Target, a putative pterin-4-alpha-carbinolamine dehydratase from Cellvibrionales: MASNLLNLDCNSDYSNSEKMDSETIATHLAQISGWKLVSSNNESRIVRTFSCQNFKKAIELASKIGAEADRQDHHPSILVEWGKCTVTWWTHALGGLHLNDFIMAKKSEKLALLDT

Starting nanobody (VHH): EVQLVESGGGLVQAGGSLGLSCSASGLDISFYSMGWYRQAPGKQREFVARITTVGYPRYADTVKGRFTISRDNAKNTVYLQMNSLKPEDTAVYYCSSHNERRGSYWGQGTLVTVSS

Computed backbone of the complex, before any changes:
Amino acid sequence: MASNLLNLDCNSDYSNSEKMDSETIATHLAQISGWKLVSSNNESRIVRTFSCQNFKKAIELASKIGAEADRQDHHPSILVEWGKCTVTWWTHALGGLHLNDFIMAKKSEKLALLDT
Amino acid sequence: EVQLVESGGGLVQAGGSLGLSCSASGLDISFYSMGWYRQAPGKQREFVARITTVGYPRYADTVKGRFTISRDNAKNTVYLQMNSLKPEDTAVYYCSSHNERRGSYWGQGTLVTVSS
Repeated sequence: MASNLLNLDCNSDYSNSEKMDSETIATHLAQISGWKLVSSNNESRIVRTFSCQNFKKAIELASKIGAEADRQDHHPSILVEWGKCTVTWWTHALGGLHLNDFIMAKKSEKLALLDT
Repeated sequence: EVQLVESGGGLVQAGGSLGLSCSASGLDISFYSMGWYRQAPGKQREFVARITTVGYPRYADTVKGRFTISRDNAKNTVYLQMNSLKPEDTAVYYCSSHNERRGSYWGQGTLVTVSS
């Protein structure tokens, strides 16, 4: 089942949502590239470090991801270092991962490609 | 106590227009993404429109071009202007507020009936 994550929009209605189980996470991880599943504060998160030419380019990528996060009303943590932009997605309201996190991971990939 | 109170519902002829409003008390909407959802009898609640804290609107495909969401943070009120109404738009319309850290709130709904 190939979902077109890039064409989806985030949904803020968590009324009937639960955090994803490990099988569902694995299925969605197969649709995105270079992301690692990690645990922080007993909550599953997905993280990817994007390589950038320099610090300025890493900041520019972070800003583009931030603008899309504002548009979708779902926000990551972002760590910028010289030549690196590390992006972490999770859904605070659920204490874990939700489809929104994978939607935003895929959009982050697109924004990183356009920023080469 | 947080309350979201919808008003402006009623009976309207197909092709007509109706304006809904949602007044909030007990919360400052400037910190929330505000939205409208609807539920027809026997159906699941569905997304209609949403406007983020930064003022970016999004619409369901079924209402795009006909409905307009807006917010007035000074009046603590969000609006839904519905034009070119169809019988398929008949539903109870719910106002919502969303913030991942502060929570989500729902109104009791206002009935909109579109007759042919």

The site comprises the target's Asp9–Asn16 loop, Asp70–His74 and Thr91–Ala93. The nanobody meets it with all three CDRs, plus framework residues Tyr37, Arg45 and Trp106, which gather around target Asp13. Numbering is sequential along each chain. All structures and binding outcomes here are computed, not measured.

Each round tests a nanobody substitution against the reference, the best design so far. Round 1 is Ser33Ile, in CDR1, where the serine hydrogen-bonds to target Asp73. Introduce it and what you get is a steep decline in predicted binding. No reliable pose emerges, probably because the branched side chain needs more room than there is beside Asp73.

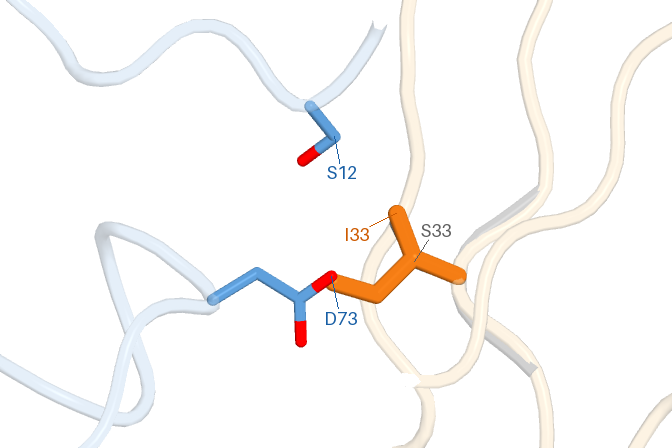
Ser33Ile laid onto the reference pose near Ser12 and Asp73, with the old side chain gray, the new one orange and target residues blue. These views use one predicted model apiece and draw its polar contacts as dashes; the description keeps to bonds found in a majority of the models.

Round 2, Arg58Tyr, replaces a CDR2 arginine that packs and forms a salt bridge with target Asp9 and hydrogen-bonds to Gln72 and the Arg71 backbone. When it is introduced, predicted binding is essentially unchanged, and the reference stays. Tyrosine keeps these contacts except the salt bridge, suggesting that the charge is dispensable.

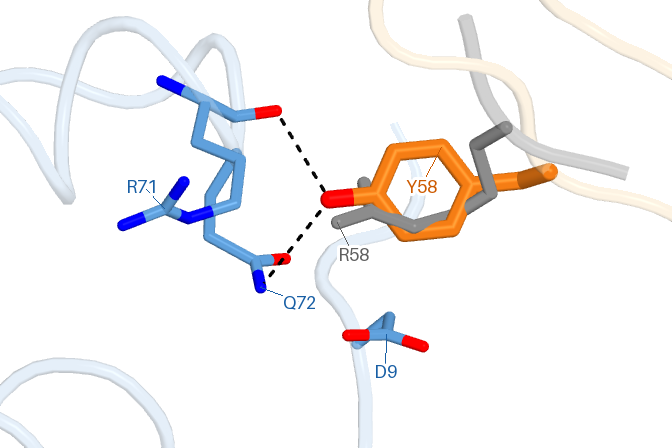
Arg58Tyr with target Asp9, Arg71 and Gln72.

Round 3, Thr52Tyr, changes a CDR2 residue that only grazes target Asp70, Arg71 and Asp73. Seemingly, the variant's modelled affinity is far lower than the reference's. Its placement is uncertain, and the gap there is likely too narrow for a ring.

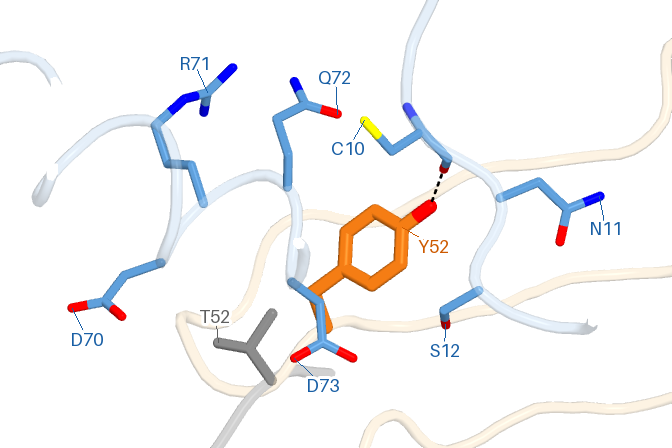
Thr52Tyr with target Cys10–Ser12 and Asp70–Asp73.

Round 4 is Glu100Trp, in CDR3, where the glutamate hydrogen-bonds to target His74. With the reference as the baseline, it sharply lowers predicted affinity. No convincing complex forms; a rigid indole presumably cannot stand in for a flexible chain tipped with hydrogen-bond acceptors.

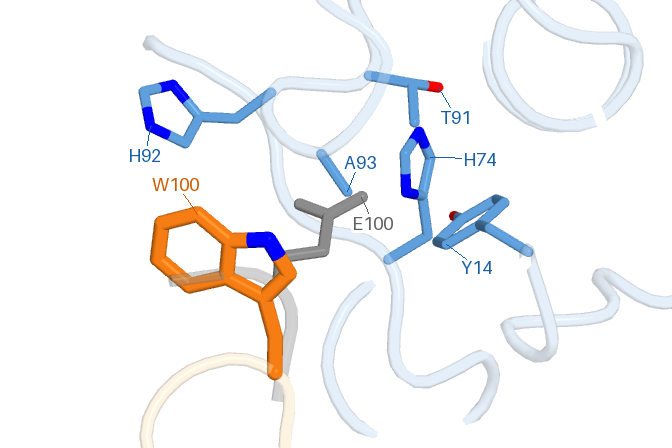
Glu100Trp with target Tyr14, His74 and Thr91–Ala93.

Round 5, Tyr56Phe, removes the hydroxyl from a CDR2 ring resting against target Arg71. The result is no real shift in computed binding, and tyrosine stays. Phenylalanine packs there too, so the ring appears to be what counts.

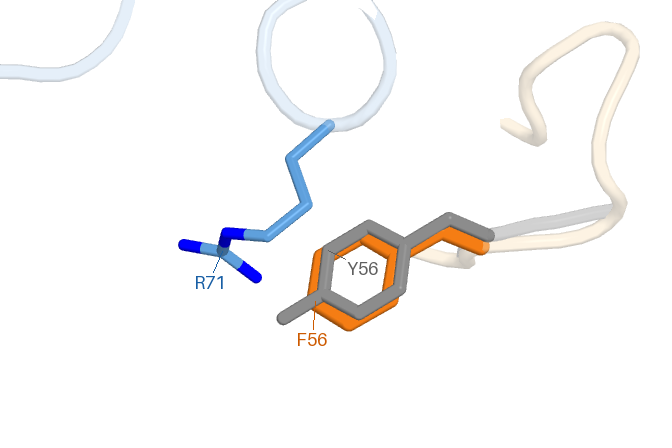
Tyr56Phe beside target Arg71.

Round 6, Ser33Pro, replaces the serine bonded to target Asp73. When it enters the reference, predicted binding is weakened. Proline packs on Asp73, but nanobody Arg50 loses its hydrogen bond to the Arg71 backbone, and Trp106 its packing on Asp13. Proline's constrained backbone may shift the binding face.

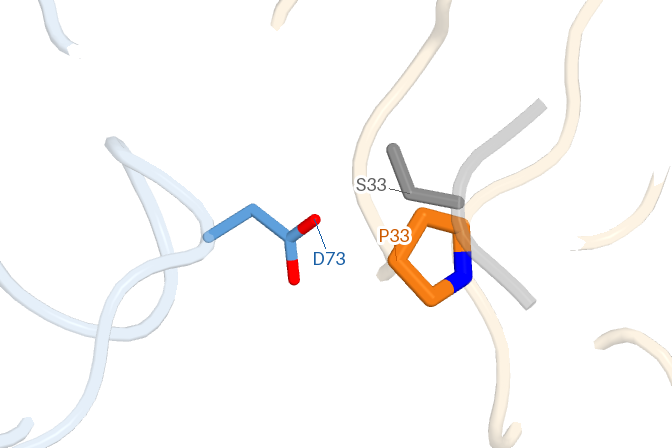
Ser33Pro beside target Asp73.

Round 7, Ser33Tyr, puts an aromatic ring in place of the same partner of Asp73. The variant's expected affinity is much lower than the reference's, with no dependable pose. Retaining a hydroxyl apparently cannot make up for so much bulk.

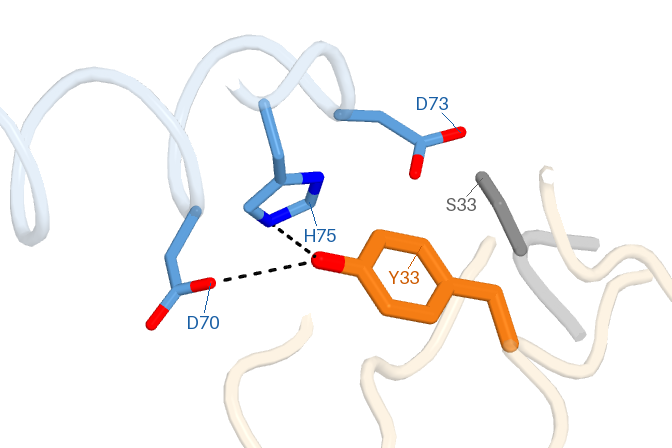
Ser33Tyr with target Asp70, Asp73 and His75.

Round 8, Tyr56Lys, exchanges the ring lying on target Arg71 for a charged chain. Against the reference, it greatly lowers modelled affinity and leaves the pose unresolved. Lysine lacks the flat face shared by tyrosine and phenylalanine, and may also repel the arginine.

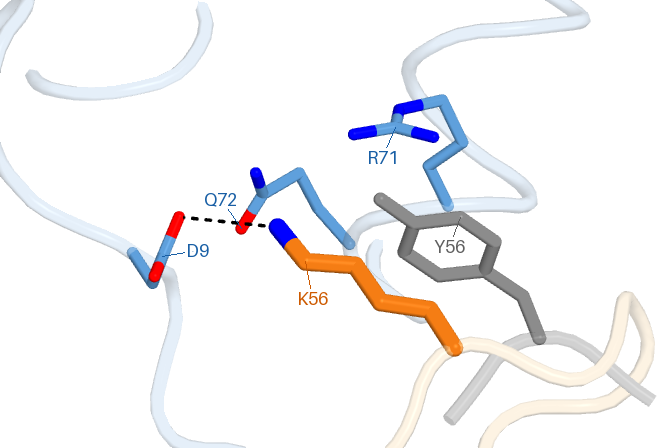
Ser-free view aside, Tyr56Lys is shown with target Asp9, Arg71 and Gln72.

Round 9, Ser33Lys, brings a positive charge to where serine bonds with target Asp73. Introduce it and predicted binding declines severely. No trustworthy pose is found: although the charges are complementary, lysine is probably too long to fit.

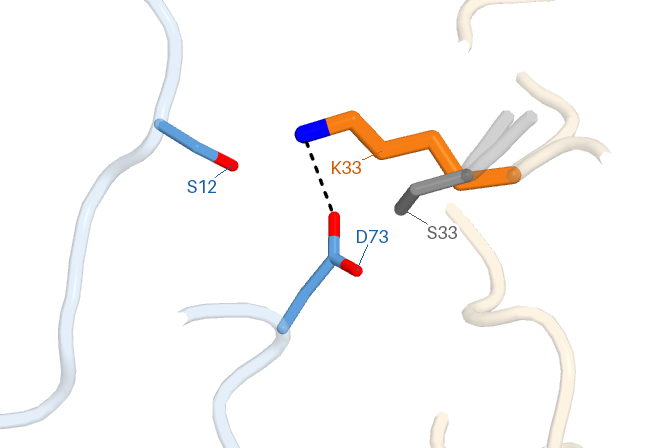
Ser33Lys with target Ser12 and Asp73.

Round 10 is Thr52Asn, at the threonine lightly touching target Asp70, Arg71 and Asp73. When it is introduced, computed binding is weakened. Asparagine hydrogen-bonds to the Asp70 backbone, but nanobody Val54 stops packing on Asp70 and His98 loses its bond to the Ser12 backbone. The longer side chain may displace its surroundings.

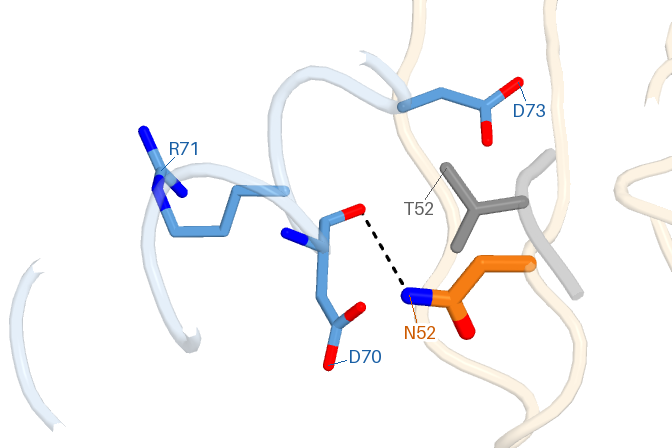
Thr52Asn with target Asp70, Arg71 and Asp73.

Round 11, Ser33Met, swaps the hydroxyl bonded to target Asp73 for a flexible, nonpolar chain. Seemingly, the variant's predicted affinity is lower than the reference's. The drop is milder than with isoleucine, tyrosine or lysine, but the pose remains doubtful, again pointing to limited space.

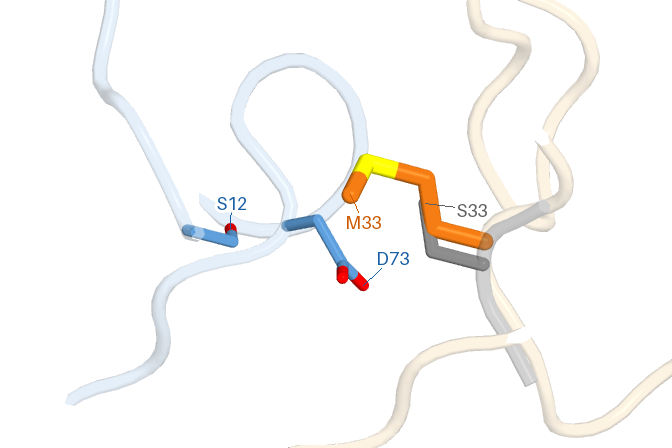
Ser33Met with target Ser12 and Asp73.

Round 12, Arg101Tyr, changes a CDR3 arginine that just brushes target His92. With the reference as the baseline, it raises predicted affinity, and the variant becomes the new reference. Tyrosine packs on His92, whose ring plausibly suits an aromatic neighbor. Nanobody Thr52 and Val54 also gain packing on Arg71, while Ser33 now packs on Asp73 and some hydrogen bonds are lost, so the benefit may not be purely local.

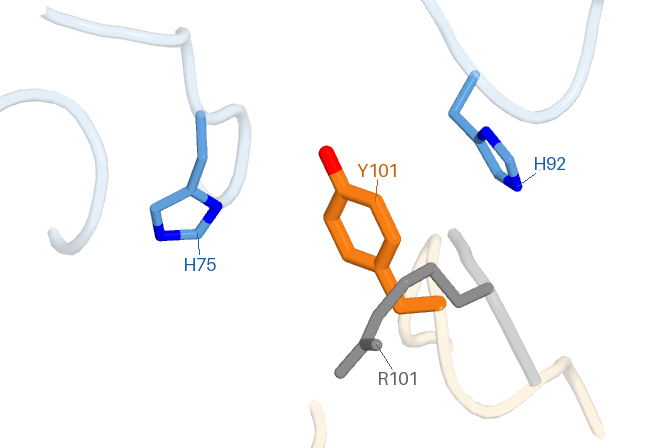
Arg101Tyr with target His75 and His92.

Round 13, Glu100Asp, shortens a glutamate that now packs along target Thr91–Ala93 and hydrogen-bonds to the backbone of His92 and Ala93. What you get is a decline in modelled binding. Aspartate makes only glancing contact with Tyr14, Asp73, His74 and His92. Its charge is the same, so it likely lacks the reach.

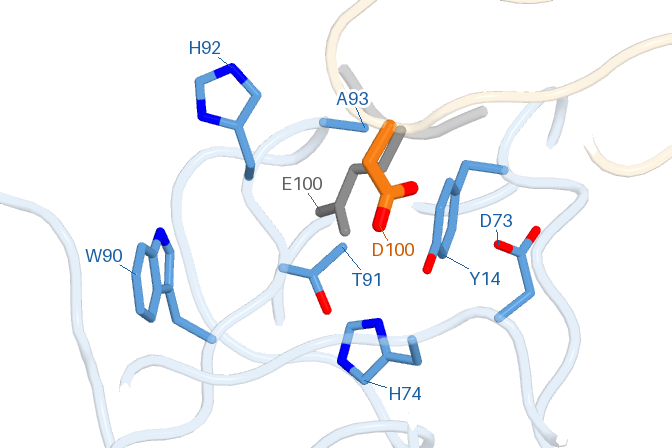
Glu100Asp with target Tyr14, Asp73, His74 and Trp90–Ala93.

Round 14, Ser33Ala, trims the serine, which in this reference packs on target Asp73. When it is introduced, predicted binding is about the same, and serine stays. Alanine preserves that packing, though nanobody His98 loses its packing on Asp13. Small size seems to matter more than the hydroxyl.

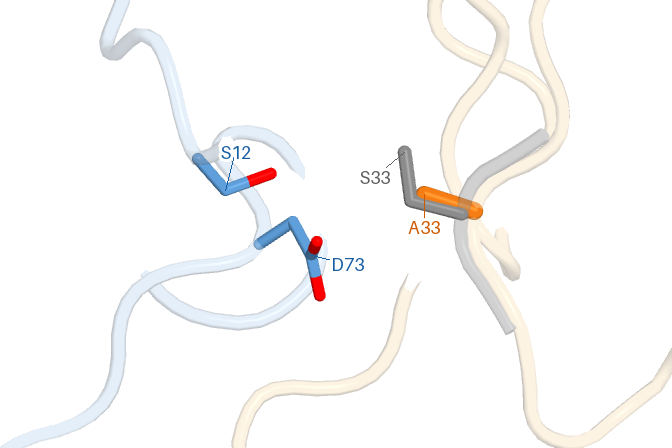
Ser33Ala with target Ser12 and Asp73.

Round 15, Thr52Leu, replaces a threonine that now packs on target Arg71 and Asp73 and hydrogen-bonds to the Arg71 backbone. The variant's computed affinity is far below the reference's, and no credible pose appears. Leucine cannot make that bond and, like tyrosine and asparagine, is probably too large.

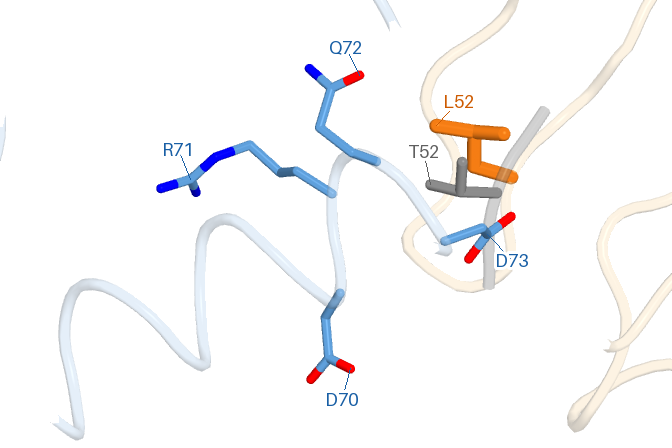
Thr52Leu with target Asp70–Asp73.

Round 16 is Arg58Leu, where the arginine now only packs on target Asp9. Relative to the reference, it raises expected affinity and is carried forward. Leucine keeps the packing, and nanobody Ser33 returns to hydrogen-bonding with Asp73. A compact side chain may provide the same surface contact with less flexibility to lose, though the contacts do not settle this.

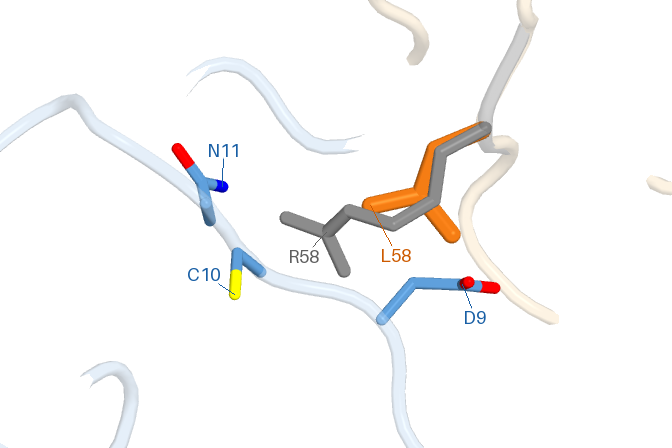
Arg58Leu with target Asp9, Cys10 and Asn11.

Round 17 tries Ser33Ala with Leu58 present and the serine hydrogen-bonded to target Asp73. Introduce it and what you get is an improvement in predicted binding, so it joins the reference. Alanine packs on Asp73, and nanobody Arg45 regains its salt bridge with Asp13. The same substitution was neutral in round 14, so its value appears to depend on the background, for reasons the contacts leave unclear.

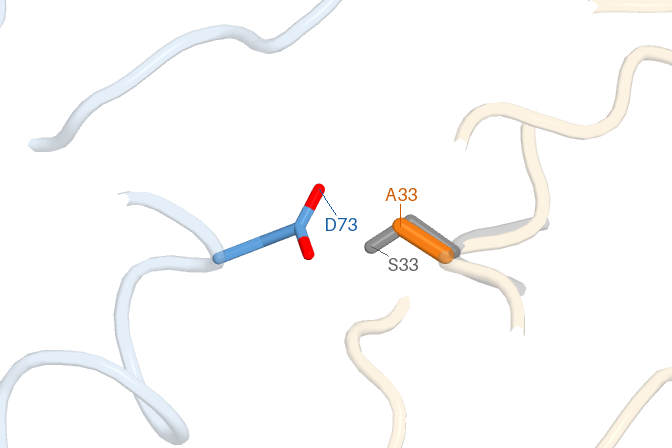
Ser33Ala beside target Asp73.

The best design overall is Ser33Ala + Arg58Leu + Arg101Tyr, with a confidently modelled interface and much better predicted binding than the start: EVQLVESGGGLVQAGGSLGLSCSASGLDISFYAMGWYRQAPGKQREFVARITTVGYPLYADTVKGRFTISRDNAKNTVYLQMNSLKPEDTAVYYCSSHNEYRGSYWGQGTLVTVSS

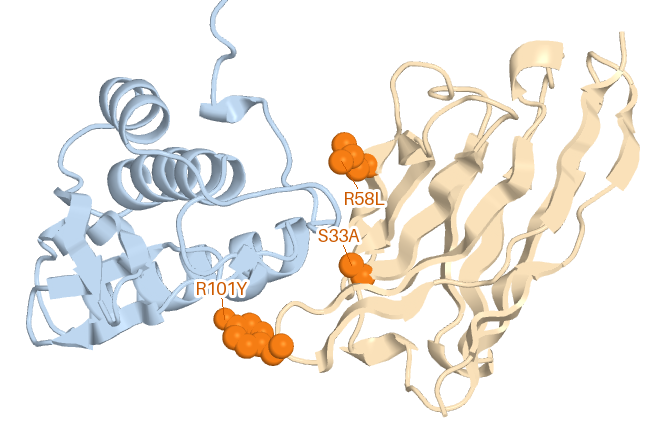
The final complex, with the target pale blue, the nanobody pale orange and the side chains that differ from the start as orange spheres.

Against this target, the predictions favor small side chains facing Asp70–Asp73: alanine at nanobody position 33, with serine next best, and threonine at 52, bonded to the Arg71 backbone. They favor an aromatic ring at 56 against Arg71, and leucine at 58, where packing on Asp9 seems to suffice without a salt bridge. In CDR3, they favor glutamate at 100, long enough to reach the His92 and Ala93 backbone, and tyrosine at 101 against His92.

Nanobody Tyr37, Arg45, His98 and Trp106 surround target Asp13, Arg50 bonds to the Cys10 backbone, and Val54 packs on Asp70 and Arg71. These support the modelled interface, but no alternatives were tested. The predictions argue against added bulk at 33 or 52, proline at 33, lysine at 56, and either aspartate or tryptophan at 100.